# Designing a nanobody against HisH

The target is HisH, the glutaminase subunit of imidazole glycerol phosphate synthase, from an Actinomycetes bacterium.

Target sequence: MVKLIEIIDLEVCNVVSISNMFENLGFETRIVKSPGDLANGKKLILPGVGTFEPASRKLFELGWGDYLRSNKEDFELMGICIGMHLLGHGSDEGSGMGLGFIDATAKLIETKSASVPHVGWEELEIVKSNRTLDSSVFNKFYFSHSYYMSCDDKTDIDAVFHYGGDKFPAVISKGNIIGVQFHPEKSHRYGARLLESFASFNV

The binding site centers on a glycine-rich target loop running from Gly88 to Gly100, flanked by helices bearing Glu53, Arg57, Phe60, Asp66 and Arg69. The binder is a nanobody of 116 residues, with three variable loops (CDR1 to CDR3) on a conserved framework.

Starting binder sequence: QVQLQESGGGLVQAGGSLRLSCVASGRLSDTHQMVWFRQAPGKERKFVAAIQGKYYNYAESVKGRFTISRDNAKNTVHLQMNSLKPEDTAVYYCHSFNYSTRQQYWGKGTQVTVSS

Folding the sequences together gives this model.
């Protein structure tokens, strides 16, 4: 049973709200700035807000790029918002390398009938089974973003949201790697349930 | 103003090889990310490969066939493309980002055509 959640602090967002949500659910957390700070490194959260380039730069400067790529099979990893974009190859938002775990690139939302940035609550359409996402309950989350993950392999997409008459990835996964476009830490009980599911399942 | 110039494109039969080069007018260093993208007619621009310091990423469709490399002394990035397929037909673009200055640059592209 995994009891410890380690939250990667790239110094580009406030990680305390994510830590607090896990702790309110009864999980122990550690906020870690470099791989050397890890206790067991089994359940990892990679959060991020703002723009892609600063997050990418910190990811590699702080040693996470080397550590995560070298030890990919040894952990479960959830990327949140910009952290989801870091799971791919890069972003059209700006230059910077991602981890390359998922065959995807972040691209600007272009829709004919809705504004960008996308801000608000959306219900998910689940399109593939995911251990962290329970299809038997309402899955409604808070989104705040201008870029989405464009996956070359559609089987990496677990859930979508509808916006401006188009579908966009909300949840993507490959092996032990999961990315969510929304903010579970801002999604009240729906976000808490998702984080609990991530923390609770055994690998 | 820094410019990137791609070369090495052309027509090749399926199964063949090409080596693309991207020469920068400015100094390249390990603080530069270099990326190859490609765009087929009527399709969106897609990621091919990236190099930043010792790190490499490849699109799944090219892993094992393409190799990105850089020669900082010659201000050049290469894309070795082996076992080419008709699906690799596209205009290939070189892109550079310098973390120190936060400047980015695009080349004008080089056409690669793979015949069956």

Residues are numbered sequentially along each chain, not by an antibody scheme. All structures and effects on binding described here come from computer prediction rather than experiment. Every substitution is made in the binder, and each mutant is built on the running best, initially the starting design.

## Mutant 1: arginine 102 to tyrosine

The binder's Arg102, in CDR3, forms a salt bridge with target Glu53 but also lies near the like charge of target Arg57. Set against the running best, the tyrosine mutant is predicted to be a weaker binder and is dropped. Tyr102 only grazes target Arg57. In this design, the salt bridge seems to be worth more than relief from the repulsion.

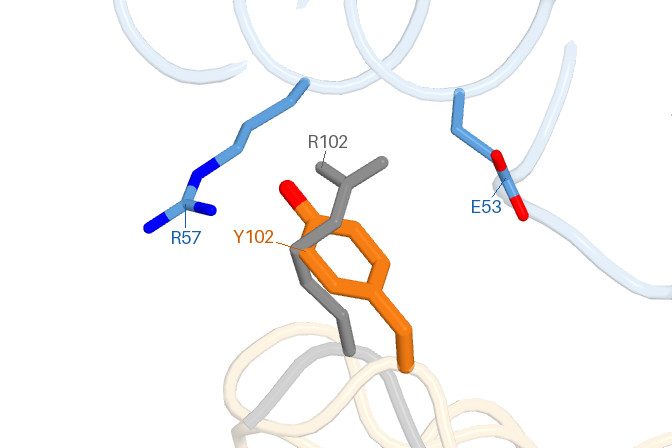
Arginine 102 to tyrosine beside target Glu53 and Arg57, with the old side chain gray, the new one orange and target residues blue. Dashes in these pictures mark polar contacts in a single prediction; the text follows the consensus of the predictions, so the two can differ.

## Mutant 2: tyrosine 58 to asparagine, arginine 102 to serine

Tyr58, in CDR2, brushes target His89, while Arg102 pairs with target Glu53. In the model, this mutant engages the target far less strongly than the running best does. No reliable pose emerges. Serine cannot supply the salt bridge, but its effect cannot be separated from that of the asparagine.

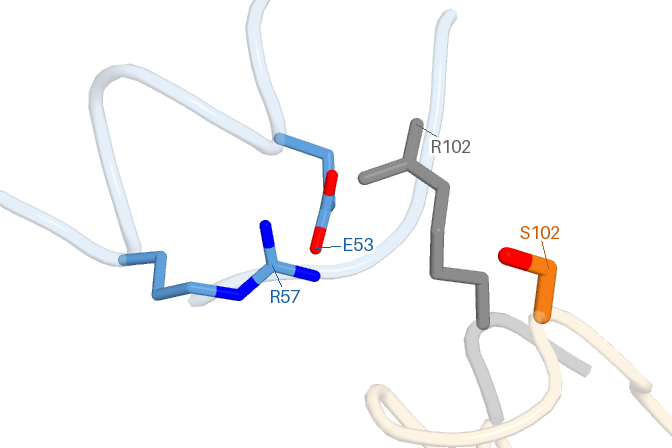
Arginine 102 to serine, with target Glu53 and Arg57.

## Mutant 3: tyrosine 58 to serine

Here Tyr58, with its slight contact to target His89, changes alone. All told, the mutant is expected to bind more weakly, so the starting design stays. Ser58 still skims that histidine, but the backbone hydrogen bond from binder Glu60 to target Asp103 disappears, suggesting an indirect cost.

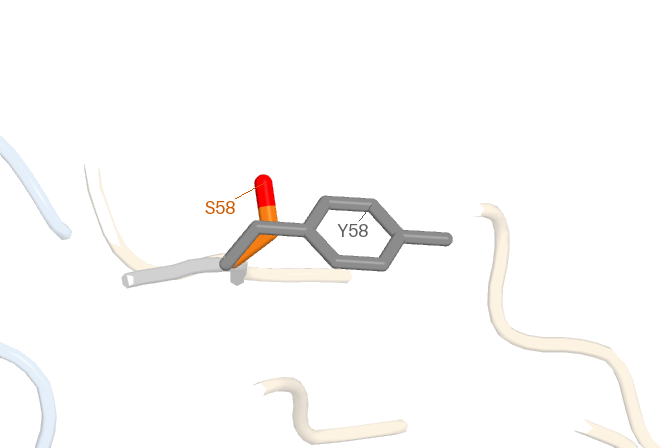
Tyrosine 58 to serine, with no target residue near enough to draw.

## Mutant 4: phenylalanine 97 to tyrosine, threonine 101 to aspartate

In CDR3, Phe97 rests against target Glu53 and Ser95, while Thr101 makes no lasting contact. Compared with the running best, this mutant is predicted to be a much stronger binder, and both substitutions are carried forward.

Tyr97 lies against target Ser95, and Asp101 stays clear of the target. In CDR2, binder Ala50 now meets target Met97, and binder Asn57 both packs against target His89 and hydrogen-bonds to its backbone. The salt bridge from binder Arg102 is lost, so it is not indispensable. Closer seating of CDR2 may explain the gain, though neither substitution can be credited alone.

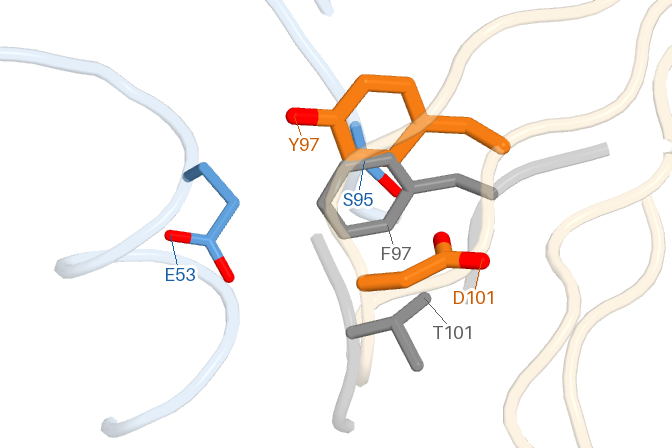
Phenylalanine 97 to tyrosine and threonine 101 to aspartate, with target Glu53 and Ser95.

## Mutant 5: tyrosine 56 to tryptophan

Tyr56, in CDR2, lightly touches target Arg69 and Met97. The tryptophan mutant is modelled to engage the target about as strongly as the running best, and is not kept. Trp56 hydrogen-bonds to target Arg69 through its backbone. Such a bond needs no particular side chain, which may be why the larger ring adds nothing evident.

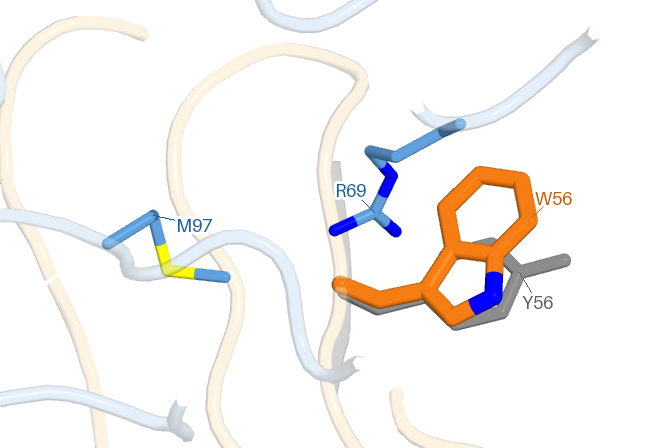
Tyrosine 56 to tryptophan, with target Arg69 and Met97.

## Mutant 6: tyrosine 58 to serine

This substitution returns in the background of mutant 4, where Tyr58 still makes only glancing contact with target His89. All told, the mutant is predicted to bind more strongly, and it becomes the running best.

Ser58 itself gains nothing, but the pose shifts. Binder Lys46 forms a salt bridge with target Asp152, binder Gln52 reaches target Phe60, and binder Gln33 moves its hydrogen bond from the backbone of target Gly96 to that of Met97. The salt bridge from binder Lys54 to target Asp66 is lost. The contrast with mutant 3 suggests that position 58 influences how the binder sits, with a result that depends on the rest of the sequence.

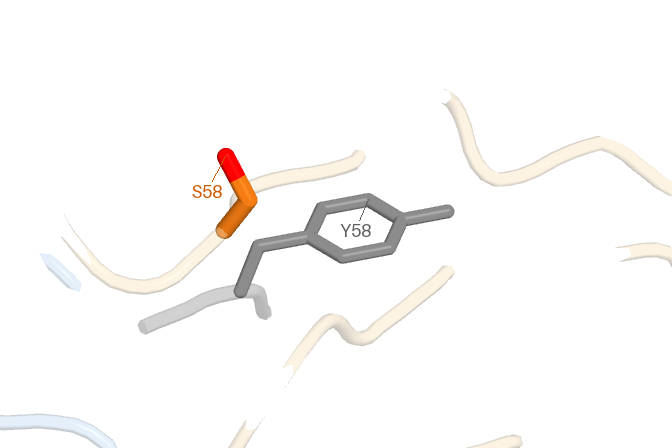
Tyrosine 58 to serine, with no target residue within drawing range.

## Mutant 7: alanine 50 to valine, glutamine 52 to tryptophan

In CDR2, Ala50 contacts target Met97, while Gln52 lies against target Phe60 and hydrogen-bonds to target Arg69. Set against the running best, the mutant is computed to be a far weaker binder and is discarded. The model cannot place it with confidence. Both side chains grow, so crowding is plausible, although either could be responsible.

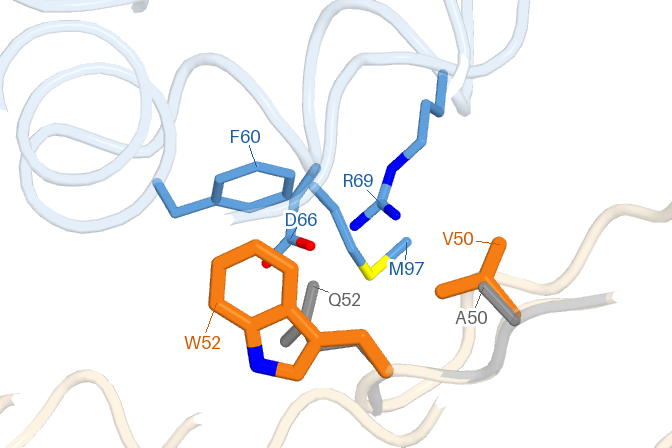
Alanine 50 to valine and glutamine 52 to tryptophan, laid onto the earlier pose, with target Phe60, Asp66, Arg69 and Met97.

## Mutant 8: alanine 50 to glutamine, tyrosine 97 to glutamine

Ala50 touches target Met97. Tyr97 now hydrogen-bonds to target Glu53 and lies across target Glu53, Ser95 and Gly96. This mutant is predicted to engage the target much less strongly than the running best, which stays.

The pose shifts, and Gln50 contacts target His89 and Met97, hydrogen-bonding to the histidine's backbone. Gln97, however, keeps only target Ser95, and binder Gln52 leaves target Phe60. The new contacts may be poor compensation for the lost ring, though the two substitutions are not separated.

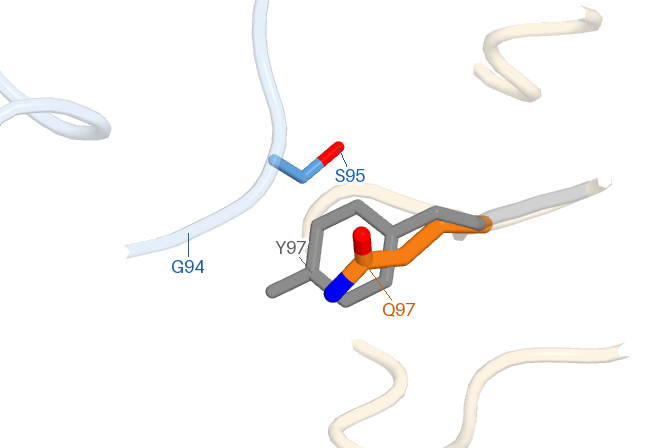
Tyrosine 97 to glutamine, with the old binder laid onto the new pose beside target Gly94 and Ser95.

## Mutant 9: glutamine 52 to phenylalanine, tyrosine 56 to threonine

Gln52 contacts target Phe60 and Arg69, whereas Tyr56 has no persistent partner in this pose. All told, the mutant is expected to bind more strongly, and both substitutions enter the running best.

Phe52 packs against target Phe60 and Met97, and the backbone of Thr56 hydrogen-bonds to target Arg69. Binder Gln33 returns to target Gly96, and framework Phe37 reaches target Asp92, while binder Ala50 leaves target Met97. A nonpolar ring plausibly suits the phenylalanine and methionine patch better than an amide does, but the threonine may also contribute.

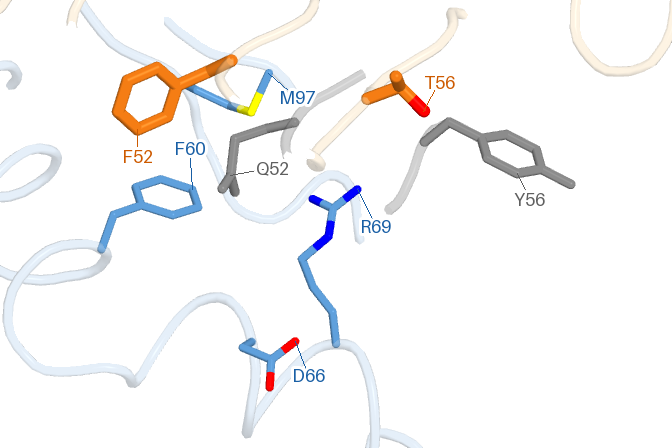
Glutamine 52 to phenylalanine and tyrosine 56 to threonine, with target Phe60, Asp66, Arg69 and Met97.

## Mutant 10: phenylalanine 52 to tyrosine, asparagine 57 to tyrosine

Phe52 covers target Phe60 and Met97. Asn57 hydrogen-bonds to target Arg69 and the backbones of target His89 and Gly98, and packs against target His89 and Met97. Beside the running best, this mutant is predicted to be a far weaker binder. No dependable pose is found. A bulky ring probably cannot reproduce the compact amide's bonding network, and the added hydroxyl at 52 may also hurt.

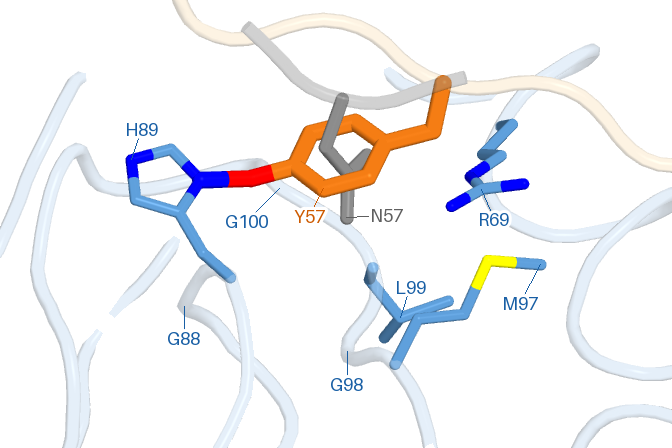
Asparagine 57 to tyrosine, with target residues including Arg69, His89, Met97 and Gly98.

## Mutant 11: lysine 54 to threonine, tyrosine 99 to glycine

In the running best, CDR2's Lys54 again pairs with target Asp66. CDR3's Tyr99 hydrogen-bonds to target Ser56 and the backbone of target Met97, and lies against target Arg57 and Gly96. The modelled mutant engages the target far less strongly and is set aside. Neither new residue holds a contact, and binder Phe37 leaves target Asp92 and Gly94. Removing a salt bridge and a well-connected ring together likely explains the decline.

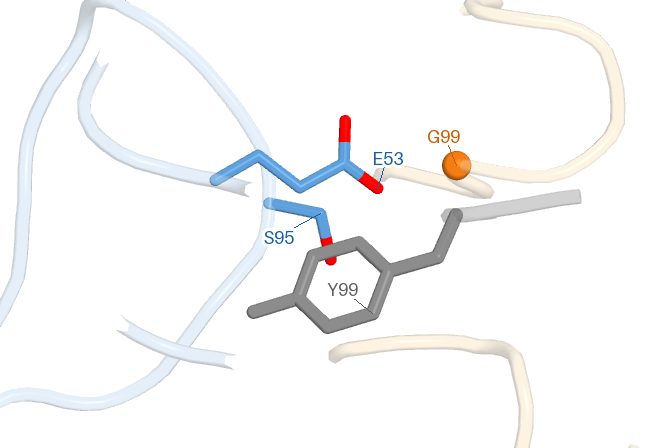
Tyrosine 99 to glycine, with the old binder laid onto the new pose beside target Glu53 and Ser95.

## Mutant 12: tyrosine 99 to arginine, glutamine 104 to arginine

Tyr99 links the target's Ser56 and Arg57 to its glycine-rich loop, while Gln104, also in CDR3, hydrogen-bonds to target Ser95. All told, the mutant is predicted to bind far more weakly and is not kept. Arg99 forms a salt bridge with target Glu53, and Arg104 bonds to the backbone of target Asp92. These gains apparently fail to replace the original contacts, and binder Phe37 again loses its hold.

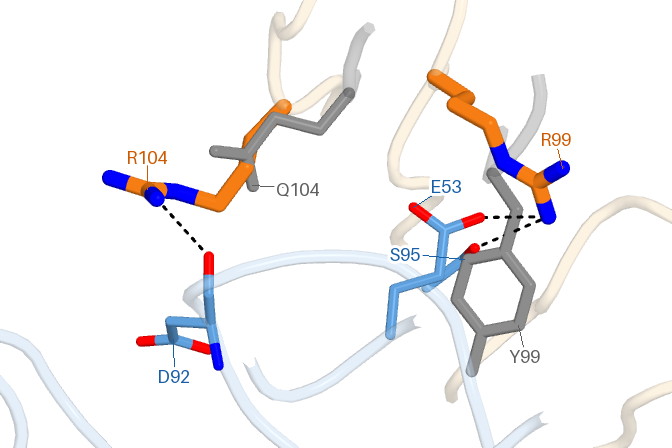
Tyrosine 99 and glutamine 104 to arginine, with the old binder laid onto the new pose beside target Glu53, Asp92 and Ser95.

## Mutant 13: threonine 56 to aspartate, arginine 102 to tyrosine

Thr56 bonds to target Arg69 through its backbone, and Arg102 now merely sits near the like charge of target Arg57. Set against the running best, the mutant is computed to be a much weaker binder and is dropped. Its pose is too uncertain to interpret. Both substitutions look electrostatically reasonable near target arginines, so the earlier contacts do not explain this result.

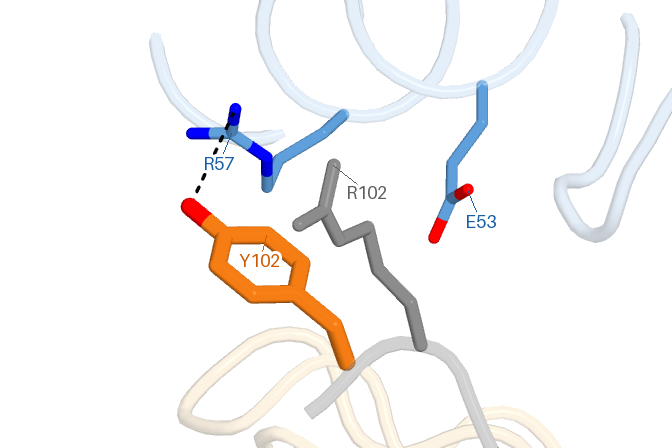
Arginine 102 to tyrosine, with target Glu53 and Arg57.

## Mutant 14: lysine 54 to leucine, serine 100 to phenylalanine

Lys54 pairs with target Asp66, while Ser100, in CDR3, has no stable contact. This mutant is expected to engage the target far less strongly than the running best, which is retained. Neither new side chain finds a partner, and binder Phe37 loses target Asp92 and Gly94. The missing salt bridge may matter, but so may the change at 100.

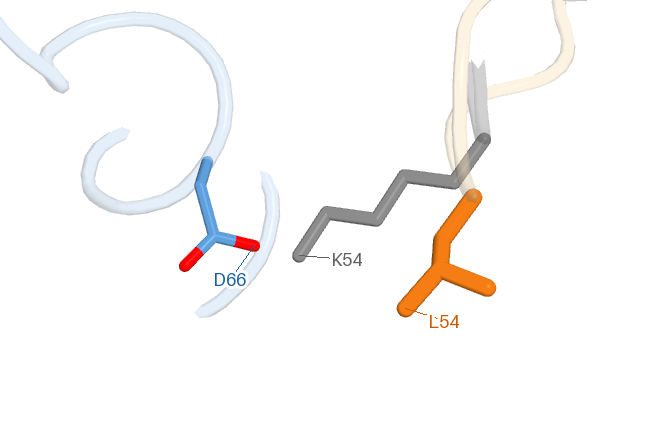
Lysine 54 to leucine, with target Asp66.

## Mutant 15: phenylalanine 52 to methionine

Phe52 sits against target Phe60 and Met97. All told, the methionine mutant is predicted to bind far more weakly and is discarded. Met52 touches the same partners, yet binder Phe37, Phe47 and Asn57 lose their packing against target Asp92, Thr105 and His89, respectively. Hydrophobicity alone seems insufficient: the rigid ring may help seat the wider interface.

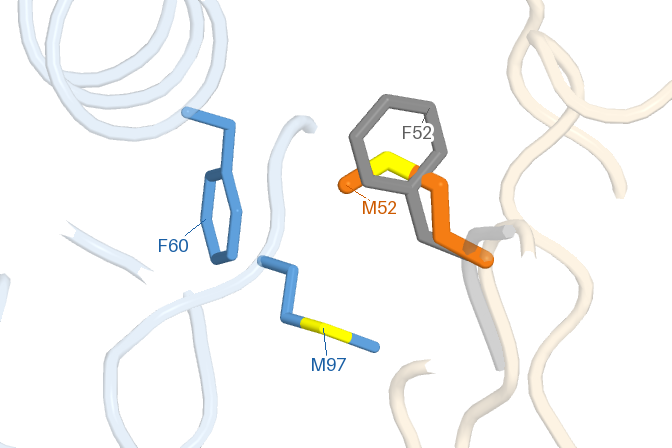
Phenylalanine 52 to methionine, with target Phe60 and Met97.

## Mutant 16: serine 100 to leucine

Ser100, which has no regular partner on the target, changes alone. Relative to the running best, the mutant is modelled as a far weaker binder and is not adopted. Leu100 makes no lasting contact either, but binder Phe37 leaves target Asp92 and Gly94, and binder Arg45 loses its hydrogen bond to the target Asp92 backbone. An altered CDR3 shape could account for these distant losses.

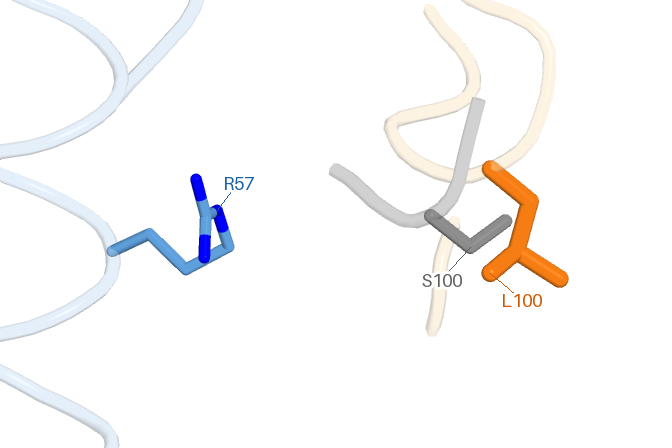
Serine 100 to leucine, with target Arg57.

## Mutant 17: tyrosine 97 to isoleucine

Tyr97 spans target Glu53, Ser95 and Gly96. The isoleucine mutant is predicted to engage the target much less strongly, so the running best stands. Ile97 reaches only target Ser95, and binder Phe37 and Arg45 lose their contacts around target Asp92. As with glutamine at this position, a nonaromatic side chain seems unable to cover the same surface.

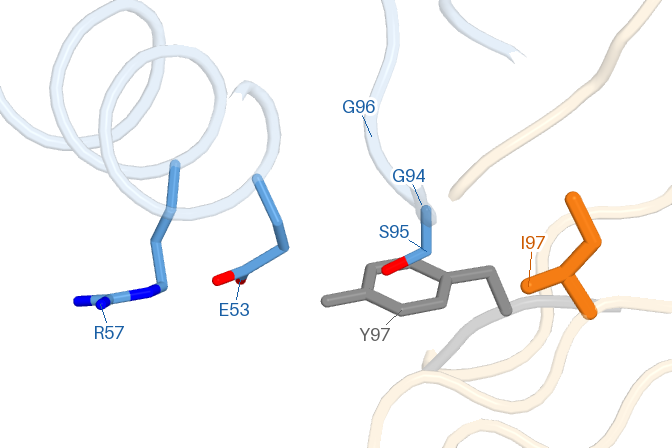
Tyrosine 97 to isoleucine, with target Glu53, Arg57, Gly94, Ser95 and Gly96.

## Mutant 18: serine 100 to isoleucine

Ser100, still without a steady contact, receives a branched side chain. All told, the mutant is computed to bind far more weakly and is dropped. Ile100 finds no partner, and the same contacts of binder Phe37 and Arg45 disappear. The results with phenylalanine, leucine and isoleucine suggest that this loop position tolerates hydrophobic bulk poorly, although direct contacts do not show why.

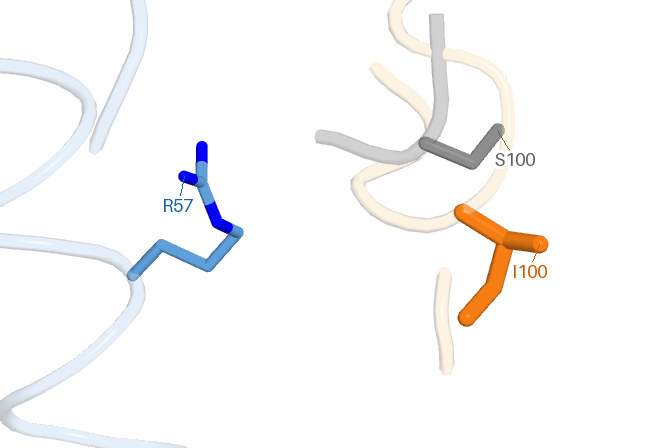
Serine 100 to isoleucine, with target Arg57.

## The final design

The best design overall is mutant 9, which has a confidently modelled interface and is predicted to bind far more strongly than the starting design. It carries glutamine 52 to phenylalanine, tyrosine 56 to threonine, tyrosine 58 to serine, phenylalanine 97 to tyrosine and threonine 101 to aspartate.

Final binder sequence: QVQLQESGGGLVQAGGSLRLSCVASGRLSDTHQMVWFRQAPGKERKFVAAIFGKYTNSAESVKGRFTISRDNAKNTVHLQMNSLKPEDTAVYYCHSYNYSDRQQYWGKGTQVTVSS

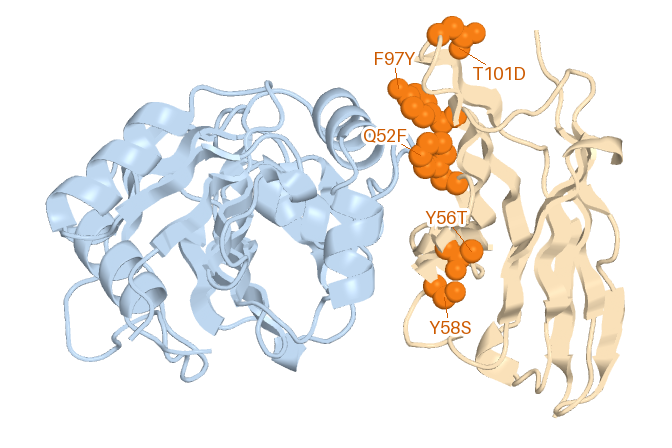
The final complex, with the target pale blue, the binder pale orange and side chains that differ from the start as orange spheres.

## What this target wants from a binder

The predictions favor a binder that holds the target's glycine-rich loop with aromatic rings and hydrogen bonds to its backbone. In CDR2, they favor phenylalanine at 52 against target Phe60 and Met97. Its neighbors are worth preserving: Lys54 for target Asp66, Tyr55 against the same helical surface, and the compact Asn57 for target Arg69, His89 and Gly98, although none of these was changed alone. Position 56 acts through its backbone, and serine helps at 58 only once the CDR3 substitutions are present.

In CDR3, the predictions favor tyrosine at 97 across target Glu53, Ser95 and Gly96, tyrosine at 99 beside target Ser56 and Arg57, and the small, polar serine at 100. Binder Gln33 and the framework complete the interface, with Phe37 and Arg45 at target Asp92, and Glu44 and Lys46 paired with target Lys107 and Asp152.

The predictions disfavor hydrophobic bulk at 100, a flexible replacement for the ring at 52, and loss of the rings at 97 and 99, even in exchange for a salt bridge. Enlarging Ala50 or Asn57 also fares poorly, though only in double mutants. Many of the mutants predicted to bind more weakly lose the framework's contact with target Asp92, so each substitution is best judged across the whole interface.